# Substitutions in a minibinder against a lichenan-specific PTS component

The target was the lichenan-specific IIa component of the phosphotransferase system (PTS) from Mycoplasmopsis.

Target sequence: MDYQESFKEKQFITKGHTNISYLLNGIFVQEKVYTGFNHKIDYKILANFDFVPKLLSDNKEKIEWEFIKGTEPELTDENIVKIAKILHTIHNSKLNFPPSNHAARVKHYRKVLKEKNVNIKALNDFYRNINKTLSNMNKNVPCHNDLWTFNLVLQDQTEKMFICDWEYATMGDSNFELAYFIESANLSKEQEKLFLNSYGEYDELFLLRHKMLVNYLVILWAYAQETVPFSTKVYEERLYKYDKELSQLRGF

Starting binder sequence: MADDEINDEVINELLDELDDVLNDPDSDISALERMQIEILREALEEAKEEGMSARSLARTIRSRFRYIRGGPIGRVLKRLNPFGFQDQ

Structure prediction before any mutation:
């Protein structure tokens, strides 16, 4: 049996209607599936970042990347600092990413819930608060928009951090991206302090409002699905907790 | 404790989707793909039995399928990701 031939097979699950990713001859291959909202970024622009795998090819049907062998990083102090600095670099890069509109996304999910006659107390309680956050949301910096530890690779032996899965990248608000990481990684208060101090300057009030927006979106997303995939209780509790913190920060 | 515990009905729906792929005579899946789907099925059955959180299950599946982002595995990961709201 030819050892070389056994490495030529694709390591993928299905053919069909979805993105298919596999490893072929040491190259990471993504076969594109267009949803109408993804793959808007010109992937060549990412070559400006040394924490993005090298782009080998990009065409209508597929993208090929340098394979980065590694693991999802643990949230050690060192890794938290690395992630914070990478986010600072992305947000200050002045690169021109495609436009996005998180307000339209929230409107879409709200319409879905209304059509399903789904009525969630936490979503009603914070309806106006979220509208205020969305109306003031910036679109001035490049954002990954899917940056949680799942899309990070800590390269074996070198411990260099890489970021994958840029298909949703757009211009956005740095406060939203910071909040997204904090909430998706479930950082402790001590870990969050380290993360934010390592990142640099941020607006404490706007960050708190965006933490609320992130958890609001989790709840909307869960109930917009045909069957609710997980309990939303923890995300609802975070909304009430952050509302109390918001009142304390404002003096009310 | 399972703070965002996965809904068993959703796990059953995902298992049915995987079984449909495995049993489809028109499916052109390789032996490797079949093995990967069977490993994914085992992970979902374990999660149902143990009552895992959505984040814990997603992490477990990701560690077993580090380099696979699409197909049935990708759909499971996206559906069970609480922070997957960028997908439409």
């Amino acid at each position: 049996m030819d050892y070389q031939e056994s490495f030529k097979e694709k390591q993928f699950i299905t053919k069909g209607h979805t993105n298919i990713s596999y490893l072929l001859n040491g190259i990471f291959v993504q076969e594109k599936v267009y949803t109408g909202f993804n793959h808007k970024i010109d992937y060549k622009i990412l070559a400006n970042f040394d924490f993005v795998p090298k782009l080998l090819s990009d065409n209508k049907e597929k993208i090929e990347w340098e394979f980065i062998k590694g693991t999802e990083p643990e949230l050690t102090d060192e890794n938290i600092v690395k992630i914070a600095k990478i986010l600072h670099t992305i947000h200050n890069s002045k690169l021109n990413f495609p436009p996005s509109n998180h307000a339209a996304r929230v409107k879409h999910y709200r319409k879905v819930l209304k059509e399903k006659n789904v009525n969630i107390k936490a979503l009603n309680d914070f309806y106006r608060n979220i509208n205020k956050t969305l109306s003031n949301m910036n679109k001035n910096v490049p954002c990954h928009n899917d940056l949680w530890t799942f899309n990070l690779v800590l390269q074996d032996q070198t411990e260099k951090m890489f970021i994958c899965d840029w298909e949703y990248a757009t211009m956005g608000d740095s406060n939203f991206e910071l909040a997204y990481f904090i909430e998706s990684a479930n950082l402790s208060k001590e870990q969050e302090k380290l993360f934010l101090n390592s990142y640099g300057e941020y607006d404490e009030l706007f960050l708190l409002r965006h933490k609320m927006l992130v958890n609001y979106l989790v709840i909307l997303w869960a109930y917009a699905q045909e069957t609710v995939p997980f309990s939303t209780k923890v995300y609802e509790e975070r909304l009430y907790k952050y509302d109390k913190e918001l009142s304390q920060l404002r003096g009310f | 404790m399972a703070d965002d515990e996965i809904n068993d009905e959703v796990i059953n729906e995902l298992l049915d989707e995987l079984d449909d792929v495995l049993n489809d005579p028109d499916s052109d899946i390789s032996a490797l793909e079949r093995m990967q789907i069977e490993i994914l099925r085992e992970a979902l059955e374990e999660a149902k039995e143990e009552g895992m959180s959505a984040r814990s299950l997603a992490r477990t599946i990701r560690s077993r399928f580090r380099y696979i982002r699409g197909g049935p595995i990708g759909r499971v990961l996206k559906r069970l990701n609480p922070f997957g709201f960028q997908d439409q």

All structures and binding outcomes here were computed, and none was measured.

## Y67E+F83Y+D87H

In the starting binder, the first reference, Y67 rested against target F28 and F67. Binder F83 nestled among target Y180, E183, S184, V214, V218 and Y235, while binder D87 hydrogen-bonded to target Y109 and Y168.

With these substitutions, predicted affinity fell sharply, and no reliable bound structure emerged. A carboxylate between two phenylalanines seemed a poor match, but this mutant alone could not establish the cause.

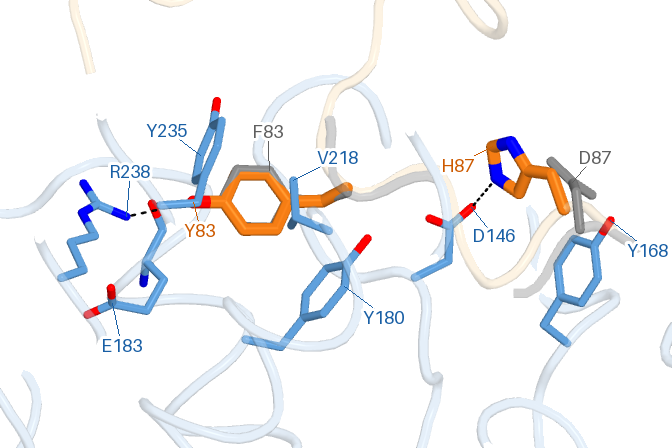
F83Y and D87H near target Y168, Y180 and V218, with old side chains gray, new ones orange and target residues blue. Each close-up shows one of several predicted models, with close polar atoms joined by dashes; the discussion ignores those that don't recur across predictions.

## Q36E+F85Y

Binder Q36, in helix 2, grazed target Q11. Binder F85, in the C-terminal tail, occupied a hydrophobic pocket lined by target F176, Y180, V214, L217, V218 and W221.

The takeaway was a severe deterioration in predicted binding, with no dependable placement on the target. The pocket may have lacked room or a partner for a hydroxyl, although the new charge at position 36 could also have contributed.

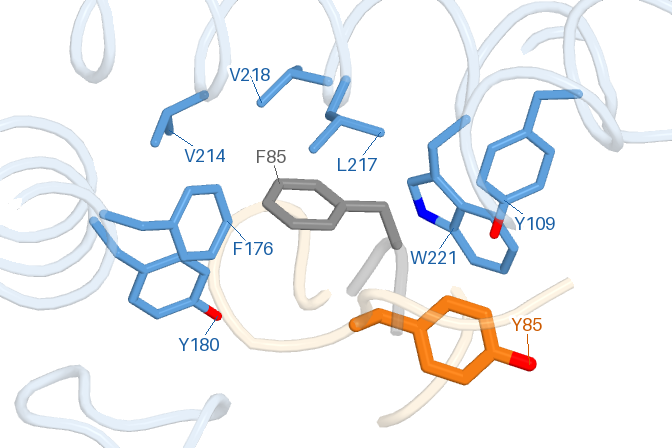
F85Y, laid onto the reference pose, among target F176, L217 and W221.

## F83Y+Q86N

Binder F83 lay against target Y180 and V218, and binder Q86 against target D146 and Y168.

When the pair was applied, modelled binding weakened. Y83 gained hydrogen bonds to target R238 and the E183 backbone but left Y235, and N86 bonded to target N145, D146 and Y168. Meanwhile, binder F85 lost contact with target V214, so the added polar contacts may have come at the expense of packing.

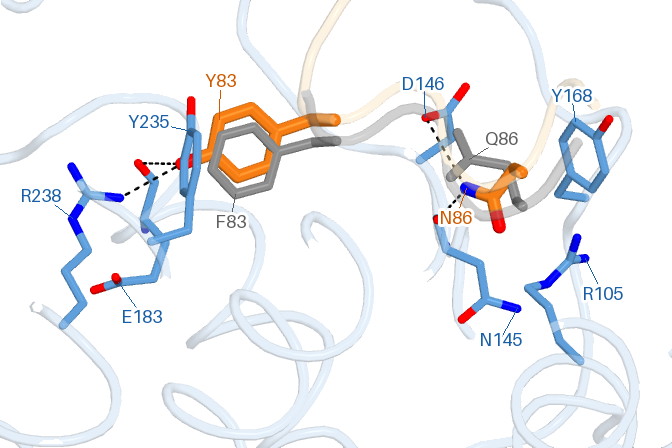
F83Y and Q86N with target D146, Y168, E183 and R238.

## I6D+R62S+Y67H

Binder I6 brushed target P229 and F230. Binder R62, in helix 3, lay against target F150 and bonded to its backbone, while binder Y67 met target F28 and F67.

This mutant was predicted to be a far weaker binder than the reference, and its position was uncertain. Serine probably lacked arginine's reach, and histidine offered less nonpolar surface than tyrosine, but the effects could not be separated.

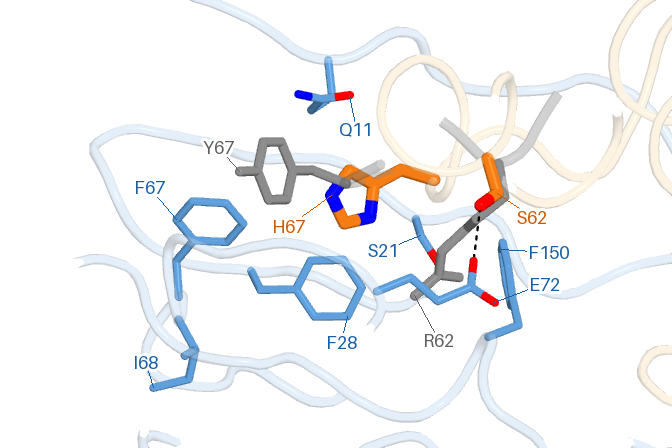
Y67H and R62S near target F28, F67 and F150.

## F83Y+D87H

Binder F83 contacted target Y180 and Y235, among others, and binder D87 bonded to target Y109 and Y168.

Under these substitutions, predicted affinity held about level, and the reference was kept. Y83 again bonded to target E183 and R238, while H87 bonded to target D146 and lay against Y168. The first mutant differed only by Y67E, which tied its collapse to that substitution in this background, probably through loss of aromatic packing.

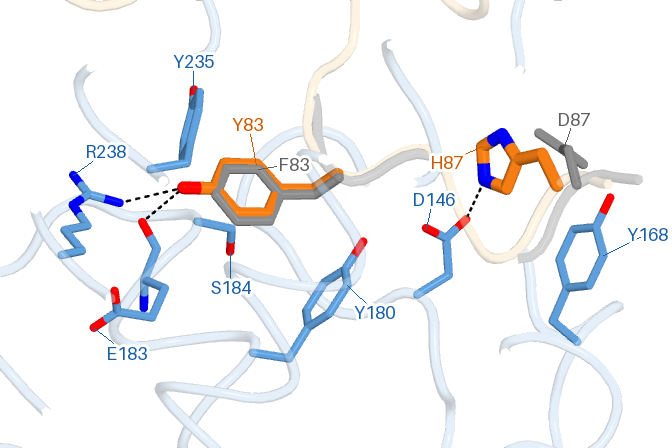
F83Y and D87H with target D146, Y168, E183 and R238.

## R69M+R75S+Q86F

Binder R69, in the loop after helix 3, touched target S21 and formed a salt bridge with D165. Binder R75 had no lasting partner, and binder Q86 adjoined target D146 and Y168.

The upshot was poorer predicted binding, with a shifted pose. F86 reached target H102, R105, N145, Y168 and F176, and S75 met target T14, but M69 only skimmed the surface. The phenyl ring's new contacts may not have repaid the lost salt bridge.

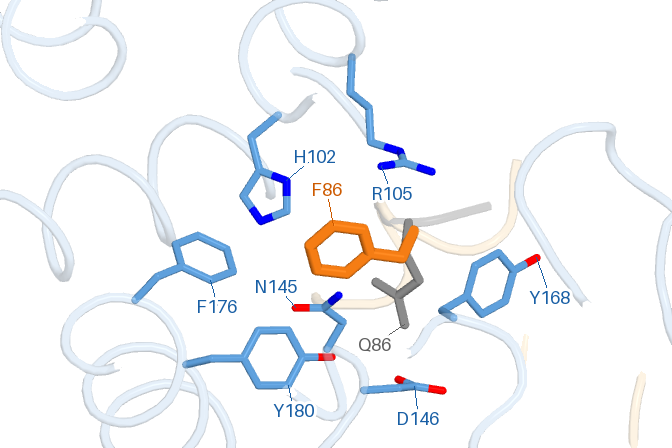
Q86F among target H102, R105, Y168 and F176.

## N7D+R62S

Binder N7 hydrogen-bonded to the backbone of target V228 and P229, and binder R62 to that of target F150.

With both applied, modelled binding weakened drastically, and the complex could not be predicted with confidence. Aspartate lacks asparagine's side-chain hydrogen-bond donor, which may have mattered. R62S had now appeared in two heavy losses, though never alone.

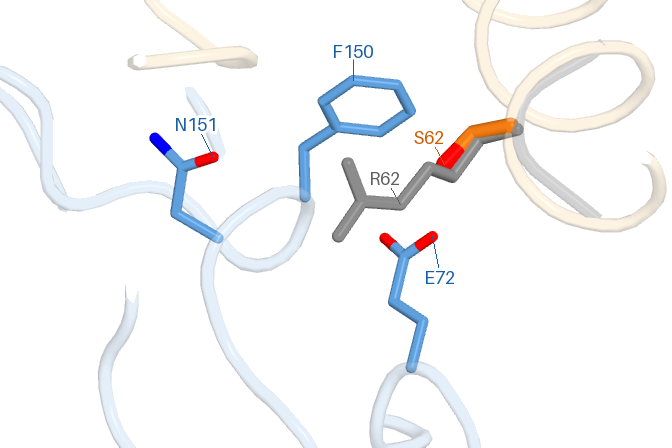
R62S, laid onto the reference pose, near target E72, F150 and N151.

## A54Q+I73R+F83M

Binder A54, in helix 3, touched target F230, and binder I73, in helix 4, made no sustained contact. Binder F83 filled its site beside target Y180 and V218.

This mutant was a much weaker predicted binder than the reference and had no trustworthy pose. Flexible methionine may have filled that site less well than a ring, though glutamine might equally have crowded target F230.

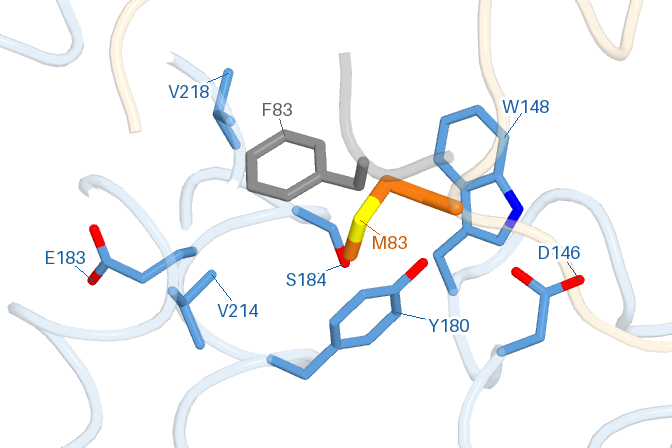
F83M, laid onto the reference pose, near target W148, Y180 and V218.

## I6V+D87H

Binder I6 lightly touched target P229 and F230, and binder D87 bonded to target Y109 and Y168.

As a result of the pair, predicted affinity increased, and this mutant became the reference. V6 remained peripheral, while binder A2 gained contact with target V234. H87 bonded to target D146 and rested against Y168. Histidine plausibly suited that acidic neighbor better than aspartate, but D87H had brought no net gain alongside F83Y, so the credit stayed with the pair.

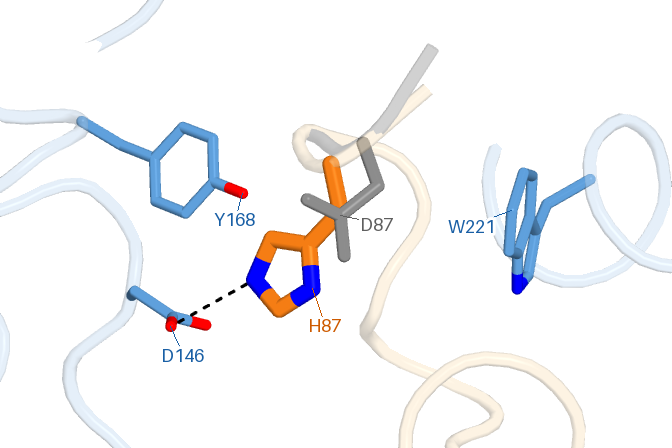
D87H with target D146, Y168 and W221.

## A54P+R66F

Binder A54 touched target F230, and binder R66, just beyond helix 3, lay against target T71.

The result was a steep deterioration in predicted binding. P54 kept its contact, and F66 spread over target G70, T71, E72 and V153, but binder D4 lost its hold on target Y235. Proline may have disturbed helix 3, and phenylalanine may have suited this rather polar patch poorly.

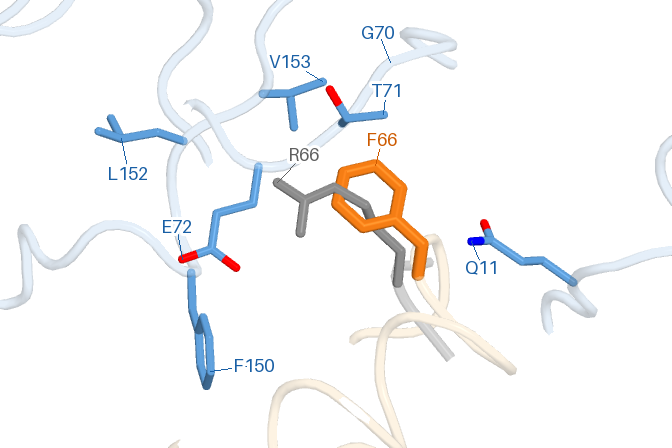
R66F beside target G70, T71, E72 and V153.

## R55K+L80M

Binder R55, in helix 3, sat near the like charge of target R238. Binder L80, in helix 4, grazed target P229 and F230.

When these were introduced, modelled binding weakened greatly, leaving no convincing bound arrangement. Lysine retained the positive charge, but the contacts did not explain so large a loss from two conservative substitutions.

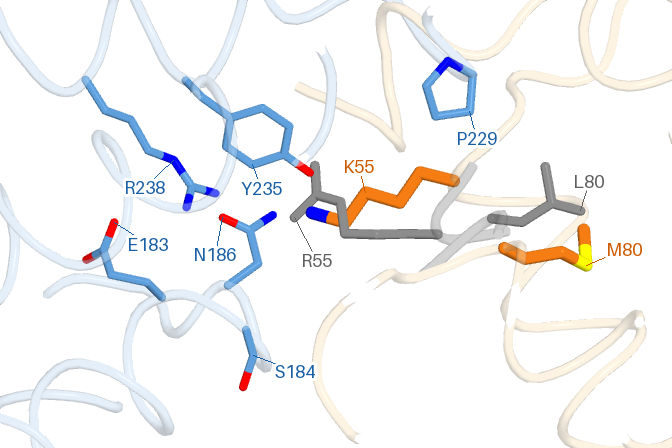
R55K and L80M, laid onto the reference pose, near target P229, Y235 and R238.

## D4E+Q88D

Binder D4 hydrogen-bonded to target Y235, and the binder's terminal Q88 touched target F37.

This mutant was a weaker predicted binder than the reference. E4 lay against target F230, S231 and V234 without the bond to Y235, while D88 bonded to target Y109. Binder E5 and N81 also lost backbone hydrogen bonds, to target S231 and W221 respectively. The longer glutamate may have unsettled the N-terminal segment, though its effect was not isolated.

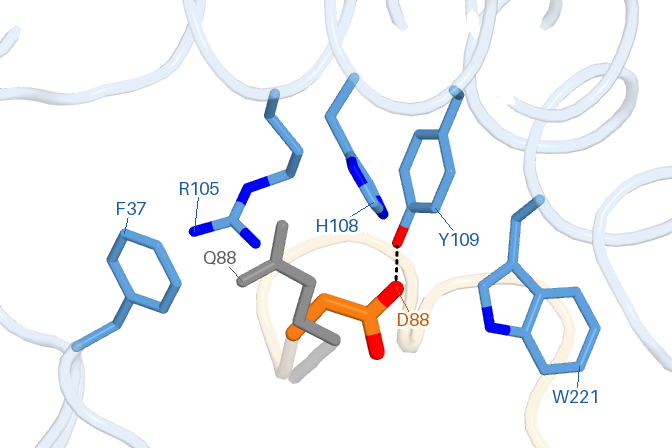
Q88D near target F37, H108 and Y109.

## A58I+F83Q

Binder A58, in helix 3, touched target F150, and binder F83 was surrounded by residues including target Y180, V214 and V218.

Following these substitutions, predicted affinity dropped steeply, and the binder could not be placed reliably. A polar amide was probably a poor replacement for the ring, and branched isoleucine may have crowded target F150.

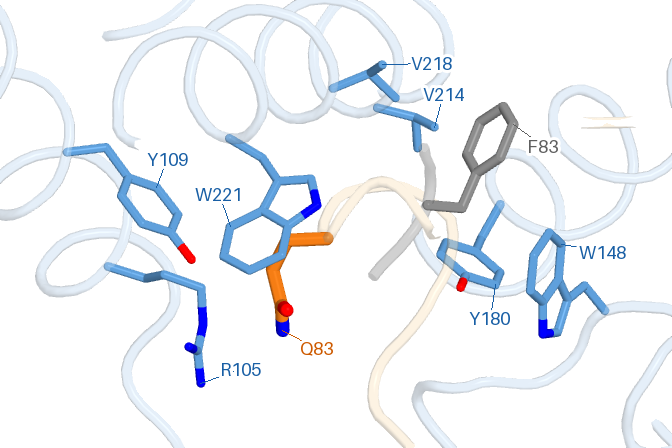
F83Q, laid onto the reference pose, near target Y180, V214 and V218.

## D3S+R55L

Binder D3 only brushed target S231 and V234, and binder R55 faced the positive charge of target R238.

The takeaway was a large improvement in predicted binding, making this the new reference. S3 stayed marginal, and L55 lightly touched target W148, S184 and Y235. Binder R62 gained a hydrogen bond to target N151, and binder Q36 and Q88 met target F12 and W221 respectively. Relief of charge repulsion, which lysine could not have offered, was a likely reason, although D3S may have contributed.

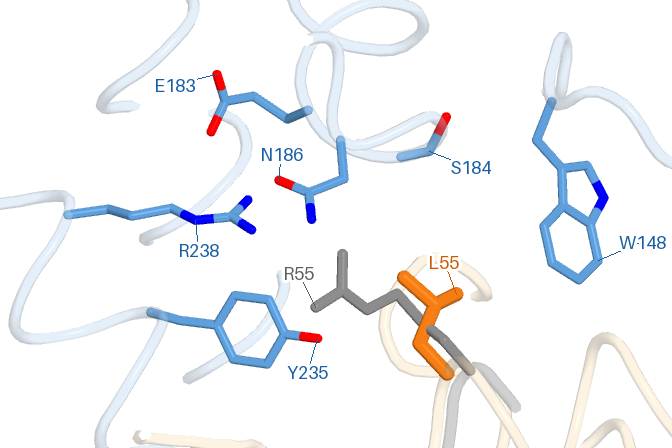
R55L near target W148, S184, Y235 and R238.

## E5R+R69V

Binder E5 shared a backbone hydrogen bond with target S231, and binder R69 paired with target D165.

Once both were applied, modelled binding weakened greatly, and the pose moved. R5 made only glancing contacts, V69 settled against target Y22 and F28, and binder D4 lost its bond to target Y235. As with R69M, the salt bridge vanished and the binder shifted, suggesting that this charge pair helped to orient it.

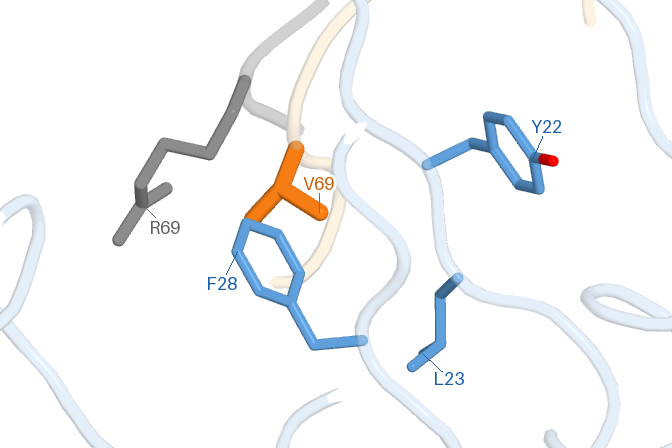
R69V near target Y22, L23 and F28, with the old binder laid onto the new pose.

## I68T+R79A

Binder I68 rested on target F12, and the backbone of binder R79, in helix 4, bonded to target Q225.

This mutant was predicted to bind more weakly than the reference, in a displaced pose. T68 merely skimmed target Q4, F7 and S21, and A79 no longer bonded to target Q225. Smaller, more polar threonine probably offered less to target F12, while the lost backbone bond may have reflected the displacement.

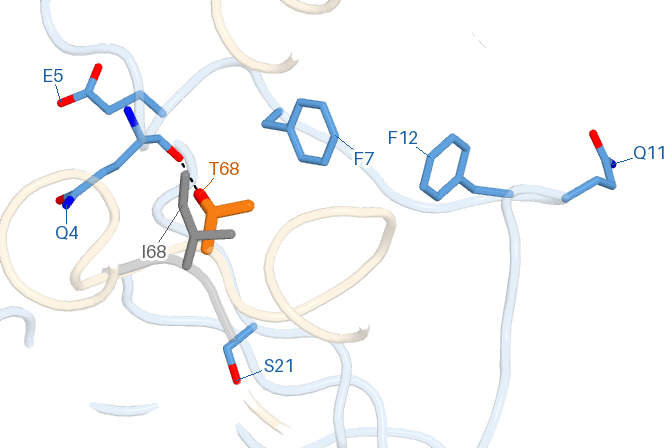
I68T near target Q4, F7, F12 and S21.

## V10F+M35E+L77F

Binder V10, in helix 1, lay against target T227 and P229. Binder M35 and L77, in helices 2 and 4, had no persistent target partners.

With all three, predicted affinity increased, and the mutant replaced the reference. F10 kept both contacts, E35 grazed target K10, and F77 reached target F150. Binder F83 also gained contact with target W148. The larger rings plausibly extended the nonpolar interface, but no single substitution could be credited.

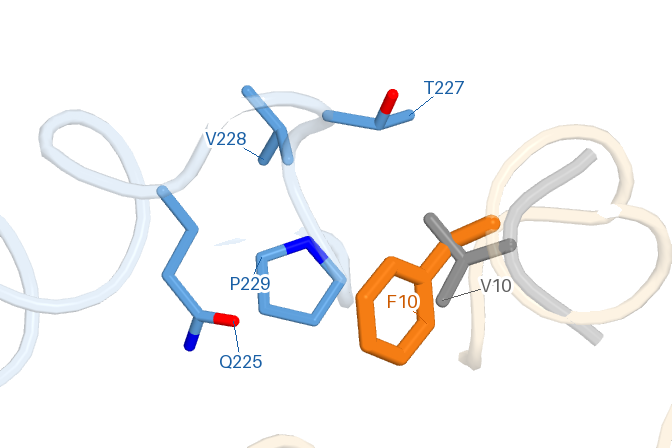
V10F beside target Q225, T227, V228 and P229.

## What the predictions favored

The best design carried D3S+I6V+V10F+M35E+R55L+L77F+D87H. It had a confidently modelled interface and far stronger predicted binding than the starting binder.

Final binder sequence: MASDEVNDEFINELLDELDDVLNDPDSDISALEREQIEILREALEEAKEEGMSALSLARTIRSRFRYIRGGPIGRVFKRLNPFGFQHQ

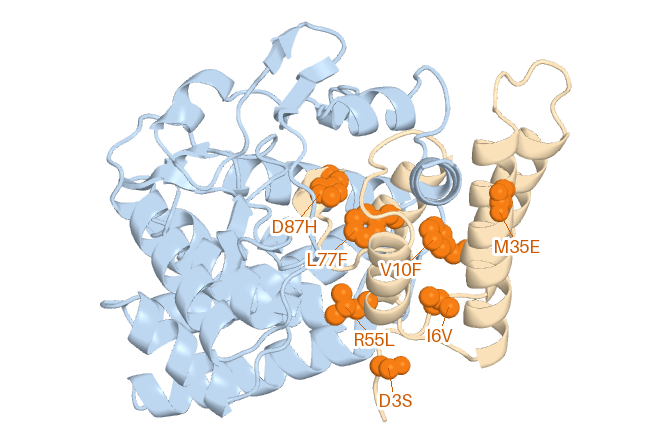
The final complex, with the target pale blue, the binder pale orange and the substituted side chains as orange spheres.

The predictions favored a tail that placed F83 and F85 in the hydrophobic site around target Y180, V214 and V218, with H87 beside target D146. Tyrosine appeared tolerable at binder position 83. In the binder's middle, they favored aromatic Y67 against target F67, nonpolar I68 against target F12, and long, basic R62 and R69 reaching target F150 and D165 respectively. Near the N terminus, the hydrogen bonds of binder D4 and N7 were worth preserving, and rings at binder positions 10 and 77 accompanied a gain.

The clearest substitution to avoid was an acid at binder position 67. More tentatively, because substitutions came in groups, the predictions disfavored a positive charge at 55 beside target R238, nonaromatic residues at 83, a hydroxyl at 85, a short side chain at 62, and loss of the salt bridge at 69.